# Mutating a nanobody against a DUF86 domain-containing protein

The target is a DUF86 domain-containing protein from the Terrabacteria group: MCAKPSERNWKMRVEDILDCIDKINRYTAGMDFDVFRADGKTIDAVIRNLEIIGEAASHIPEEIQARYPDLGWFEMRGMHNIIIHEYFGVSLAIIWHTITKDLAPLVSGLNNILRDKT

The starting nanobody, numbered sequentially and not by an antibody scheme: QWQLVESGGGLVQAGGSLRLSCTASGFTLSKYITGWYRQTAGNEREWVAFIFPDDSTAYADSVKGRFTISRDNAKNTVYLQMNSLKPEDTAVYYCATFGKYYPGGTSWGQGTPVTVSS

Here is the predicted structure of the unmutated complex.
Amino acid sequence: MCAKPSERNWKMRVEDILDCIDKINRYTAGMDFDVFRADGKTIDAVIRNLEIIGEAASHIPEEIQARYPDLGWFEMRGMHNIIIHEYFGVSLAIIWHTITKDLAPLVSGLNNILRDKT
Amino acid sequence: QWQLVESGGGLVQAGGSLRLSCTASGFTLSKYITGWYRQTAGNEREWVAFIFPDDSTAYADSVKGRFTISRDNAKNTVYLQMNSLKPEDTAVYYCATFGKYYPGGTSWGQGTPVTVSS
């Protein structure tokens, strides 16, 4: 059966988040922090994908987020805040902590949402 | 009211050591990214070291191997152990907290001056 348009729209947001996580992982594969912070192109690409994650999560309805309360919705919606901290010297260390510690736990939960037929 | 109070600054000869303390009141320090910045006259603040809620740490290149950040959760206090001090470490040192995923977690101390004489 075809999904309702509103249901399809928010599942597309979940797919966008997963795509962004995959891109970040591919772009930073094999790097340590010293390599990452010296790579301006990779930094810019990571920042853009974190912004997309935050925007996509913010457009997923609260009732959907409430169905999966153990998933890190607060963290995903807040991804853009780690970029806009005005003390930019800190941003690279915080970004690196986010992409190495916080993204991987989201992947299985987000895939489960896409496989859920309800 | 949220407050951060730094202490432990002073005058020290090159090669010496100094330990800075930052004690929080009104909130639990270990829930936030906590770190040290420093500022020399006429320049912007630069980050020095961070400790994250998961106890991982990050250091600026200029202080790696010489400075150690740590946290005592029972005392709600973060420390910066500064060893092998150089005249270029002379600055006002500030303690700060950041909410990683929301803007409301930012706090700053008043600063503690450190002077390293040759």
């Amino acid at each position: 059966m075809c999904a309702k348009p509103s249901e399809r729209n928010w599942k597309m947001r979940v797919e966008d988040i997963l795509d962004c996580i995959d891109k970040i992982n591919r772009y930073t594969a094999g790097m340590d922090f010293d390599v990452f912070r010296a790579d301006g192109k990779t930094i810019d690409a990571v920042i853009r994908n974190l912004e997309i994650i935050g925007e996509a999560a913010s457009h997923i309805p609260e009732e959907i987020q409430a169905r999966y309360p153990d998933l890190g919705w607060f963290e995903m919606r807040g991804m853009h805040n780690i970029i806009i901290h005005e003390y930019f010297g800190v941003s690279l260390a915080i970004i690196w902590h986010t992409i190495t510690k916080d993204l991987a736990p989201l992947v299985s939960g987000l895939n489960n949402i896409l496989r859920d037929k309800t | 009211q949220w407050q951060l109070v730094e202490s432990g600054g002073g005058l020290v000869q090159a090669g010496g050591s100094l330990r800075l303390s930052c004690t929080a009141s009104g909130f639990t320090l270990s829930k936030y990214i906590t770190g040290w910045y420093r500022q020399t006259a006429g320049n912007e603040r630069e980050w020095v070291a961070f400790i994250f809620p998961d106890d991982s740490t990050a250091y600026a290149d200029s202080v790696k191997g010489r400075f150690t950040i740590s946290r005592d959760n029972a005392k709600n206090t973060v420390y910066l152990q500064m060893n092998s001090l150089k005249p270029e470490d002379t600055a006002v040192y500030y303690c700060a907290t950041f909410g990683k995923y929301y803007p409301g977690g930012t706090s700053w101390g008043q600063g503690t001056p450190v002077t390293v004489s040759s």

Every structure and binding effect described here is computed, not measured.

## Lysine in place of Tyr101

Lysine in place of Tyr101, in the binder's CDR3, is predicted to impair binding. The tyrosine lies against the target's Phe74, Glu75, Gly78 and Met79 and hydrogen-bonds to its Asp102. The mutant cannot be placed reliably, so we can only infer that a flexible, charged chain substitutes poorly for the ring. The starting design remains the incumbent.

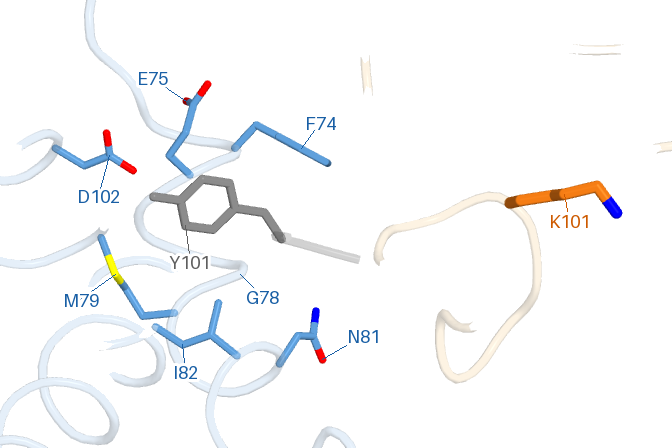
Lysine (orange) in place of Tyr101 (gray), laid onto the earlier pose, with target residues including Phe74, Glu75, Met79 and Asp102 in blue. Here and below, any dashes link polar atoms that lie close in one sampled model; the text counts only contacts that most of the models share.

## Tryptophan in place of Ser56

In CDR2, tryptophan in place of Ser56 is predicted to improve binding. Serine offers only a hydrogen bond to the target's His97, whereas the indole spreads across Ala93, Trp96 and His97 of that helix. Covering this largely nonpolar surface probably outweighs the lost bond. This design becomes the incumbent.

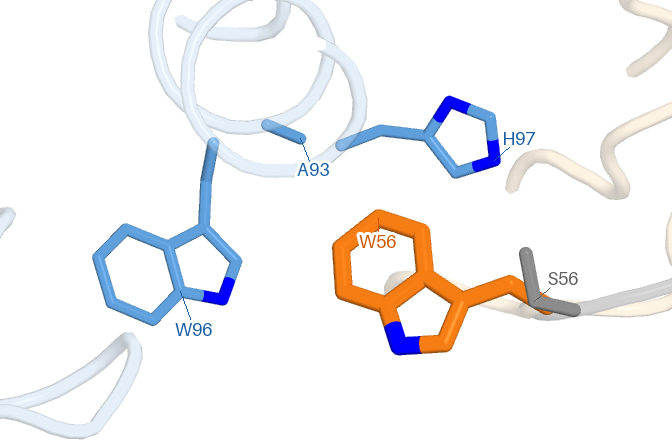
Tryptophan in place of Ser56, with target Ala93, Trp96 and His97.

## Threonine in place of Trp56

Threonine in place of Trp56 is predicted to be damaging. It still meets the target's His97 but seems too short to reach Ala93 and Trp96, and CDR3 also loses contact with target Ile82 and Phe74. The tryptophan stays.

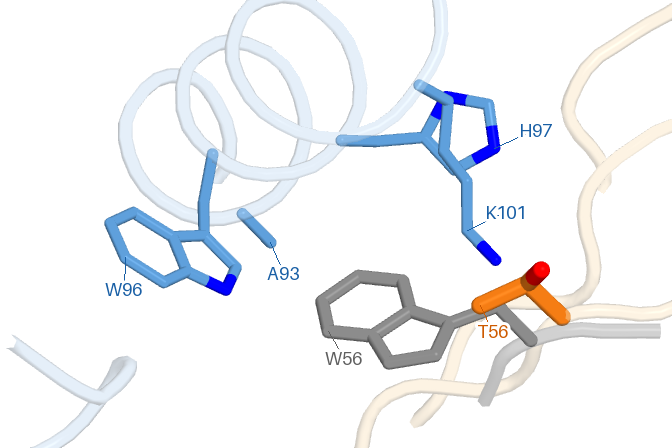
Threonine in place of Trp56, near target Ala93, Trp96, His97 and Lys101.

## Proline in place of Phe52

With proline in place of Phe52 in CDR2, binding is predicted to be severely impaired, and the incumbent stands. The phenyl ring covers the target's Ile94 and His97, while proline reaches only the histidine. Besides giving up hydrophobic contact, proline may strain the backbone of the loop.

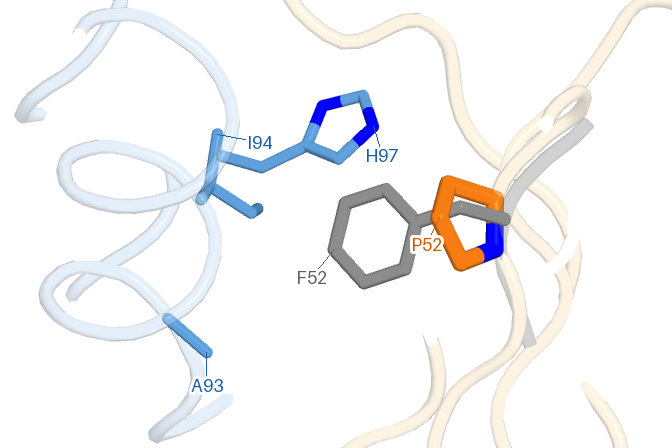
Proline in place of Phe52, beside target Ala93, Ile94 and His97.

## Methionine, leucine, phenylalanine and arginine at 56, 98, 101 and 106

This design puts methionine in place of Trp56, leucine in place of Phe98, phenylalanine in place of Tyr101 and arginine in place of Thr106, and is predicted to be highly damaging. In the incumbent, Trp56 and Tyr101 make broad contacts, Phe98 meets target Ile94, and Thr106 grazes target Tyr87. No reliable pose emerges for the mutant, and the blame cannot be divided. The set is dropped.

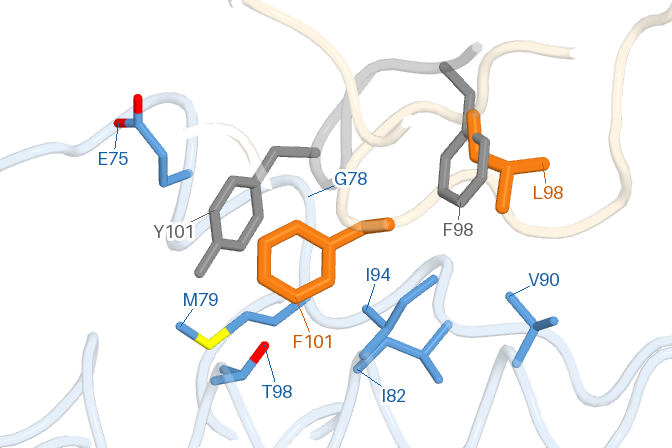
Phenylalanine in place of Tyr101 and leucine in place of Phe98, with target residues including Met79, Ile82 and Ile94.

## Asparagine, tryptophan, serine and asparagine at 56, 58, 100 and 102

Asparagine in place of both Trp56 and Tyr102, tryptophan in place of Ala58 and serine in place of Lys100 are together predicted to impair binding greatly. The pose shifts, and Trp58 finds the target's Phe33, Ala93 and Trp96. However, Ser100 lacks the lysine's salt bridge to target Asp102 and its hydrogen bonds to His97 and Thr98, while Asn102 leaves target Phe74. The new ring apparently cannot make up for these losses, so the incumbent holds.

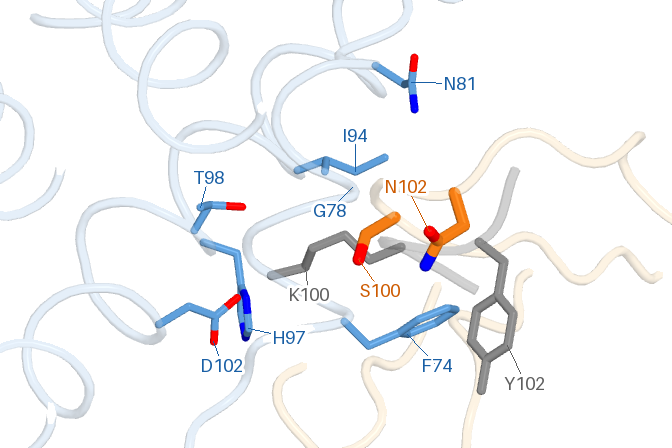
Serine in place of Lys100 and asparagine in place of Tyr102, with target residues including Phe74, His97, Thr98 and Asp102.

## Methionine in place of Trp56

On its own, methionine in place of Trp56 is predicted to impair binding. It lies along the target's His97 and Lys101 and gives up Ala93 and Trp96. Hydrophobicity alone seems insufficient without the broad face of the indole, which is retained.

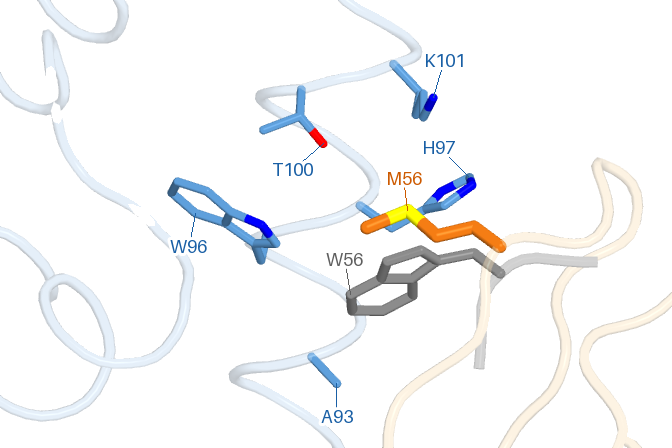
Methionine in place of Trp56, with target Ala93, Trp96, His97, Thr100 and Lys101.

## Histidine in place of Tyr101

Histidine in place of Tyr101 is predicted to be damaging and is not kept. Of the target patch running from Phe74 to Ile82, it retains only Glu75, and the hydrogen bonds to target Asn81 and Asp102 disappear. A smaller, more polar ring probably fills this site poorly.

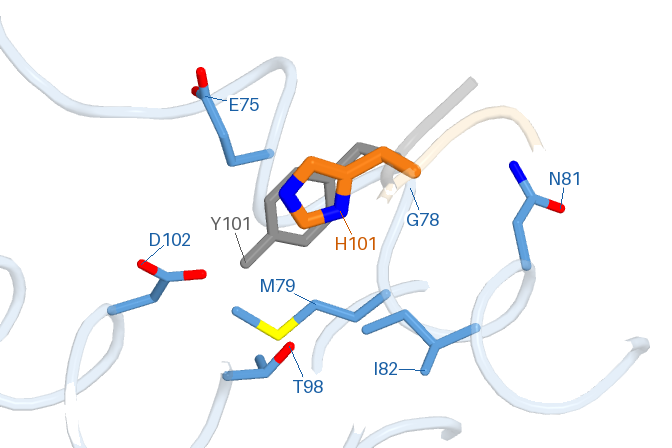
Histidine in place of Tyr101, with target residues including Glu75, Met79, Asn81 and Asp102.

## Isoleucine, methionine, aspartate and serine at 52, 56, 58 and 99

Combining isoleucine in place of Phe52, methionine in place of Trp56, aspartate in place of Ala58 and serine in place of Gly99 is predicted to impair binding severely. Asp58 forms a salt bridge with the target's Arg37, but the binder's Asp61 loses its own. Ile52 misses target Ile94, Met56 leaves target His97, and the binder's Trp47 and Phe50 come off target Val90. The cost may be spread over several mutations, and the incumbent is unchanged.

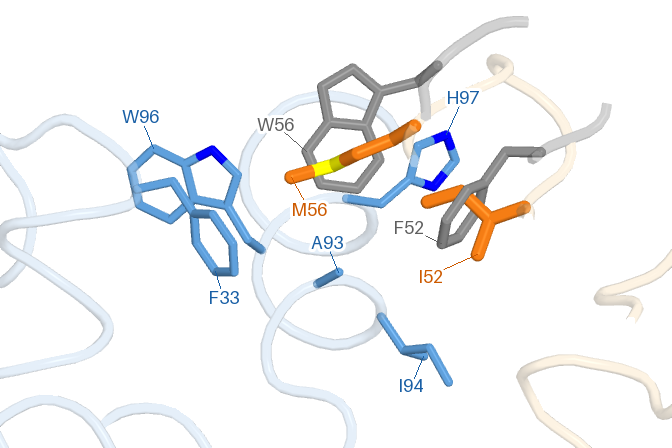
Methionine in place of Trp56 and isoleucine in place of Phe52, with target Phe33, Ala93, Ile94, Trp96 and His97.

## Methionine, phenylalanine, leucine and phenylalanine at 50, 59, 98 and 101

Methionine in place of Phe50, leucine in place of Phe98, and phenylalanine in place of both Tyr59 and Tyr101 are jointly predicted to be advantageous, and all pass into the new incumbent. In CDR2, Met50 reaches the target's Ile94 as well as Val90, and Phe59 makes a backbone hydrogen bond to target Arg37. In CDR3, Leu98 meets target His85 instead of Ile94. Phe101 keeps most of the tyrosine's site, though it loses target Phe74 and the bond to Asp102.

This comparison credits no single mutation. Leu98 and Phe101 also appear in an earlier, much poorer design, so the company they keep matters.

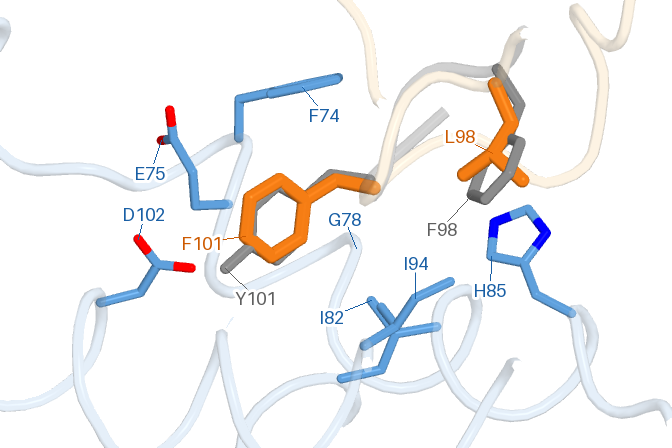
Phenylalanine in place of Tyr101 and leucine in place of Phe98, with target residues including Glu75, Ile82, His85 and Ile94.

## Serine in place of Gly99

Serine in place of Gly99, now alone, is predicted to improve binding and is carried forward. Either residue only brushes the target's His85, so direct contact does not explain the gain. Elsewhere, the binder's Pro103 gains target His85 and its Phe52 gains target Ala93, while Lys100 loses a hydrogen bond to target Thr98. Replacing a flexible glycine may steady CDR3.

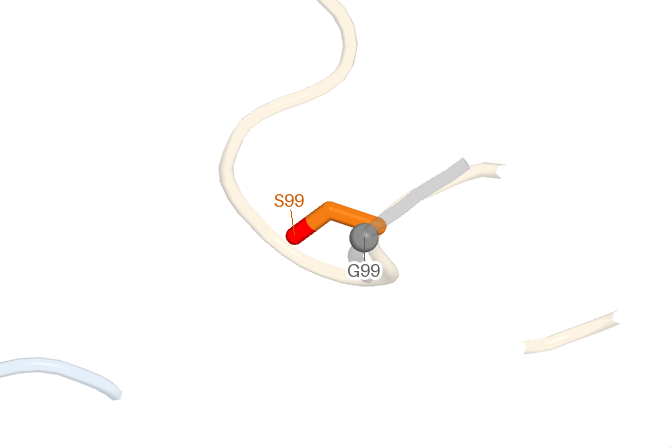
Serine in place of Gly99, with no target residue close enough to draw.

## Phenylalanine in place of Met50

Restoring phenylalanine in place of Met50 is predicted to be damaging. The ring keeps the target's Val90 but loses Ile94, and the binder's Trp47 loses target Tyr87. This reversion isolates a contribution from Met50, whose flexible chain may fit these aliphatic residues better than a rigid ring does. Methionine stays.

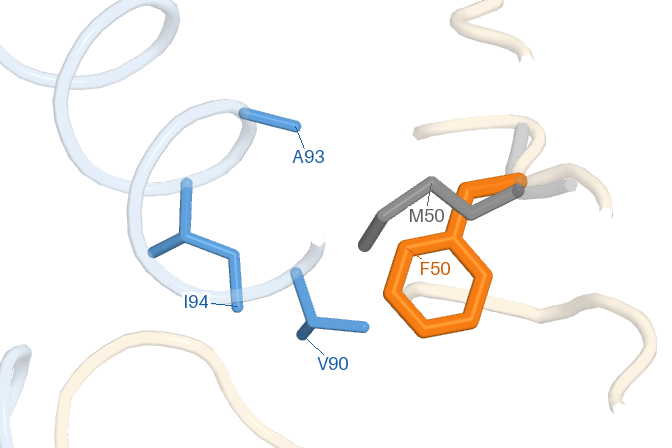
Phenylalanine in place of Met50, beside target Val90, Ala93 and Ile94.

## Tyrosine in place of Ile33

In CDR1, tyrosine in place of Ile33 is predicted to impair binding. Both side chains contact the target's Ile94, but with tyrosine present the binder's Lys100 loses that residue, along with its hydrogen bonds to target His85 and His97. The larger ring may crowd CDR3, and the incumbent keeps isoleucine.

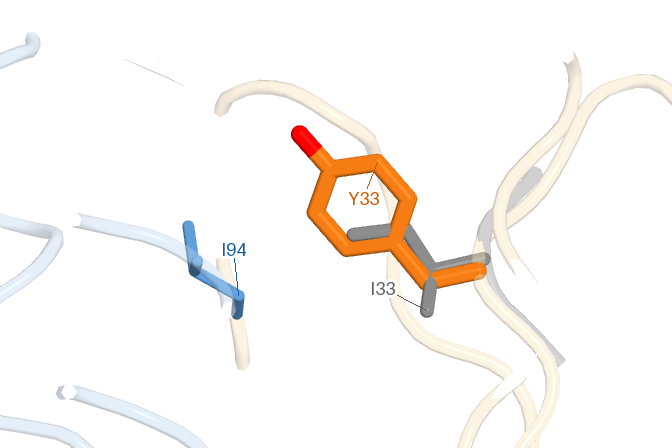
Tyrosine in place of Ile33, next to target Ile94.

## Glutamate in place of Asp54

Glutamate in place of Asp54, in CDR2, is predicted to be damaging. The hydrogen bond to the target's His97 survives, but close packing against that ring and the salt bridge to target Lys101 do not. The charge is the same, so the extra methylene probably misplaces the carboxylate. Aspartate is retained.

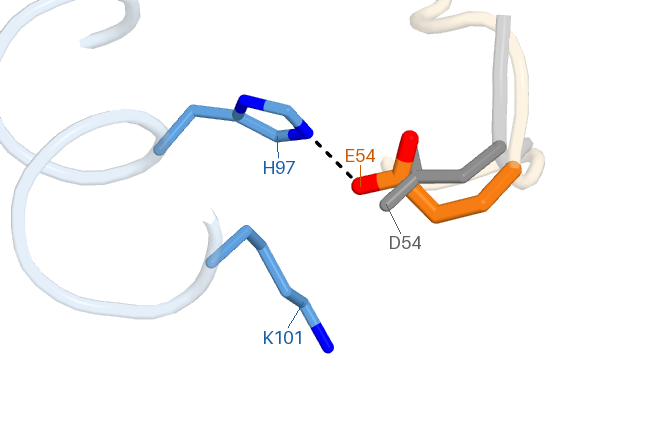
Glutamate in place of Asp54, with target His97 and Lys101.

## Tryptophan, arginine, tryptophan and threonine at 52, 56, 59 and 100

A design with tryptophan in place of both Phe52 and Phe59, arginine in place of Trp56 and threonine in place of Lys100 is predicted to be very damaging. The incumbent's Phe52, Trp56 and Lys100 all converge on the target's His97, so changing them together plausibly undoes the grip on that helix. Without a trustworthy pose we cannot say more, and none of the mutations is kept.

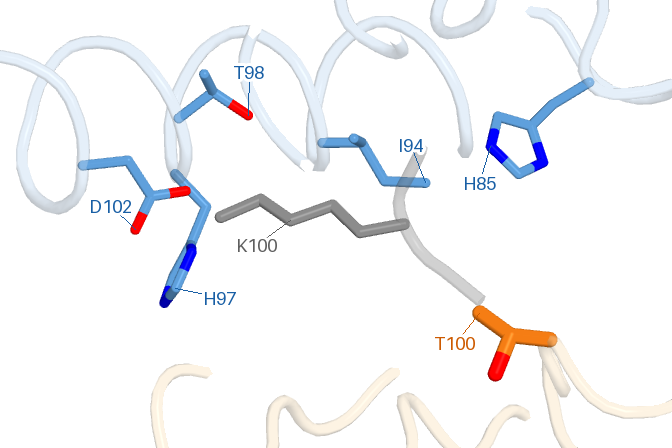
Threonine in place of Lys100, laid onto the earlier pose, with target His85, Ile94, His97, Thr98 and Asp102.

## Leucine in place of Tyr102

Leucine in place of Tyr102, in CDR3, is predicted to be tolerated, with no clear gain. It still touches the target's Phe74 but loses Gly78 and the hydrogen bonds to the backbone of both. Those bonds may be worth little, or rearranged contacts at the binder's Lys100 may offset them. The incumbent stands.

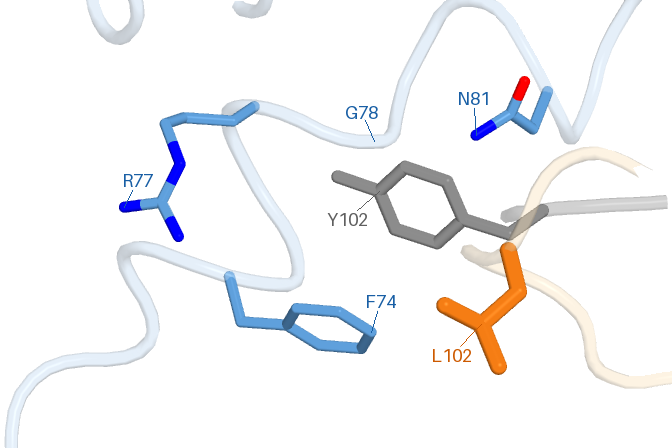
Leucine in place of Tyr102, near target Phe74, Arg77, Gly78 and Asn81.

## Valine in place of Ile33

Valine in place of Ile33 is predicted to leave binding about the same, and isoleucine stays. The shorter chain no longer holds contact with the target's Ile94, which suggests that this contact is dispensable and that added bulk is the greater risk here.

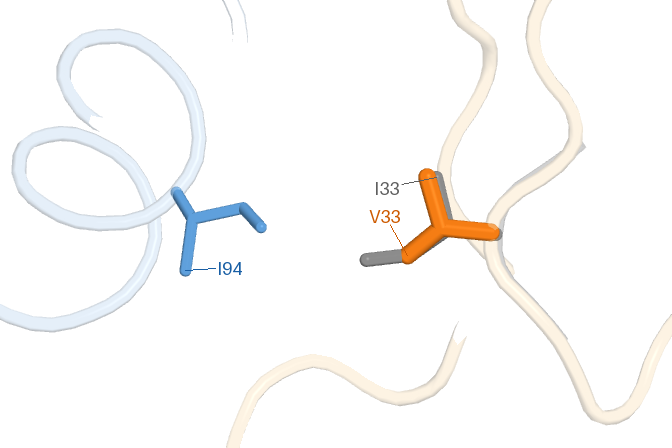
Valine in place of Ile33, with target Ile94.

## Alanine in place of Ser99

Alanine in place of Ser99 is predicted to be neutral, so serine remains. Serine skims the target's His85, and alanine has no persistent contact. The hydroxyl therefore seems unimportant, which fits the idea that the earlier gain comes from restraining the backbone.

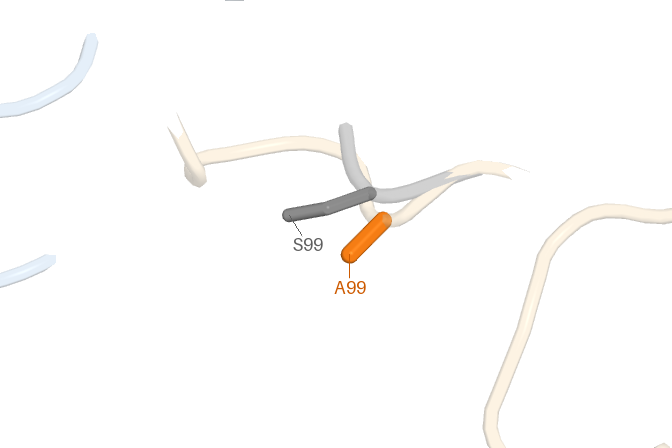
Alanine in place of Ser99, with no target residue near enough to show.

## What this target wants from a binder

The best design overall is: QWQLVESGGGLVQAGGSLRLSCTASGFTLSKYITGWYRQTAGNEREWVAMIFPDDWTAFADSVKGRFTISRDNAKNTVYLQMNSLKPEDTAVYYCATLSKFYPGGTSWGQGTPVTVSS

It differs from the start by Met50, Trp56, Phe59, Leu98, Ser99 and Phe101. It is predicted to bind far better, through a confidently modelled interface.

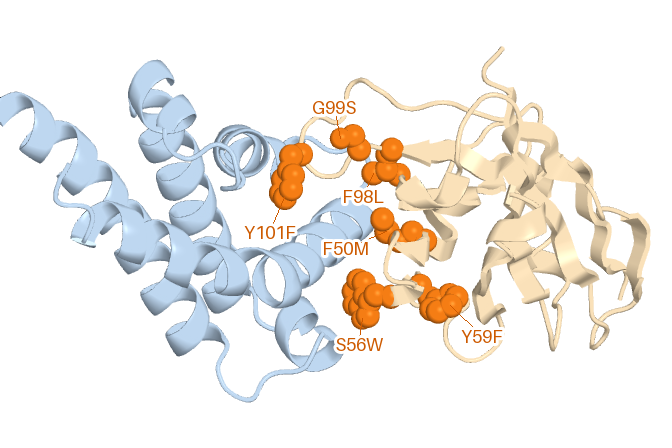
The whole final complex, with the target in pale blue, the binder in pale orange and the side chains that differ from the start as orange spheres.

The predictions favor broad hydrophobic cover of the target helix carrying Val90, Ala93, Ile94, Trp96 and His97. On the binder, that means methionine at 50, phenylalanine at 52 and tryptophan at 56, the only residue tried there that meets target Trp96 and His97 together. Position 101 is best given a large, mostly nonpolar ring to lie against target Gly78, Met79 and Ile82.

Among charged residues, the models prefer the short Asp54 beside target His97 and Lys101. Binder Lys100, paired with target Asp102, looks worth keeping, although it is only ever changed alongside other residues. The framework contributes too, with Tyr37 and Trp47 against target Tyr87, and Asp61 and Lys64 paired with target Arg37 and Asp34, but none of these is tested.

The predictions also favor serine or alanine over glycine at 99, and allow valine at 33 and leucine at 102. They argue against tyrosine at 33, phenylalanine at 50, proline at 52, a longer acid at 54, smaller side chains at 56, and lysine or histidine at 101.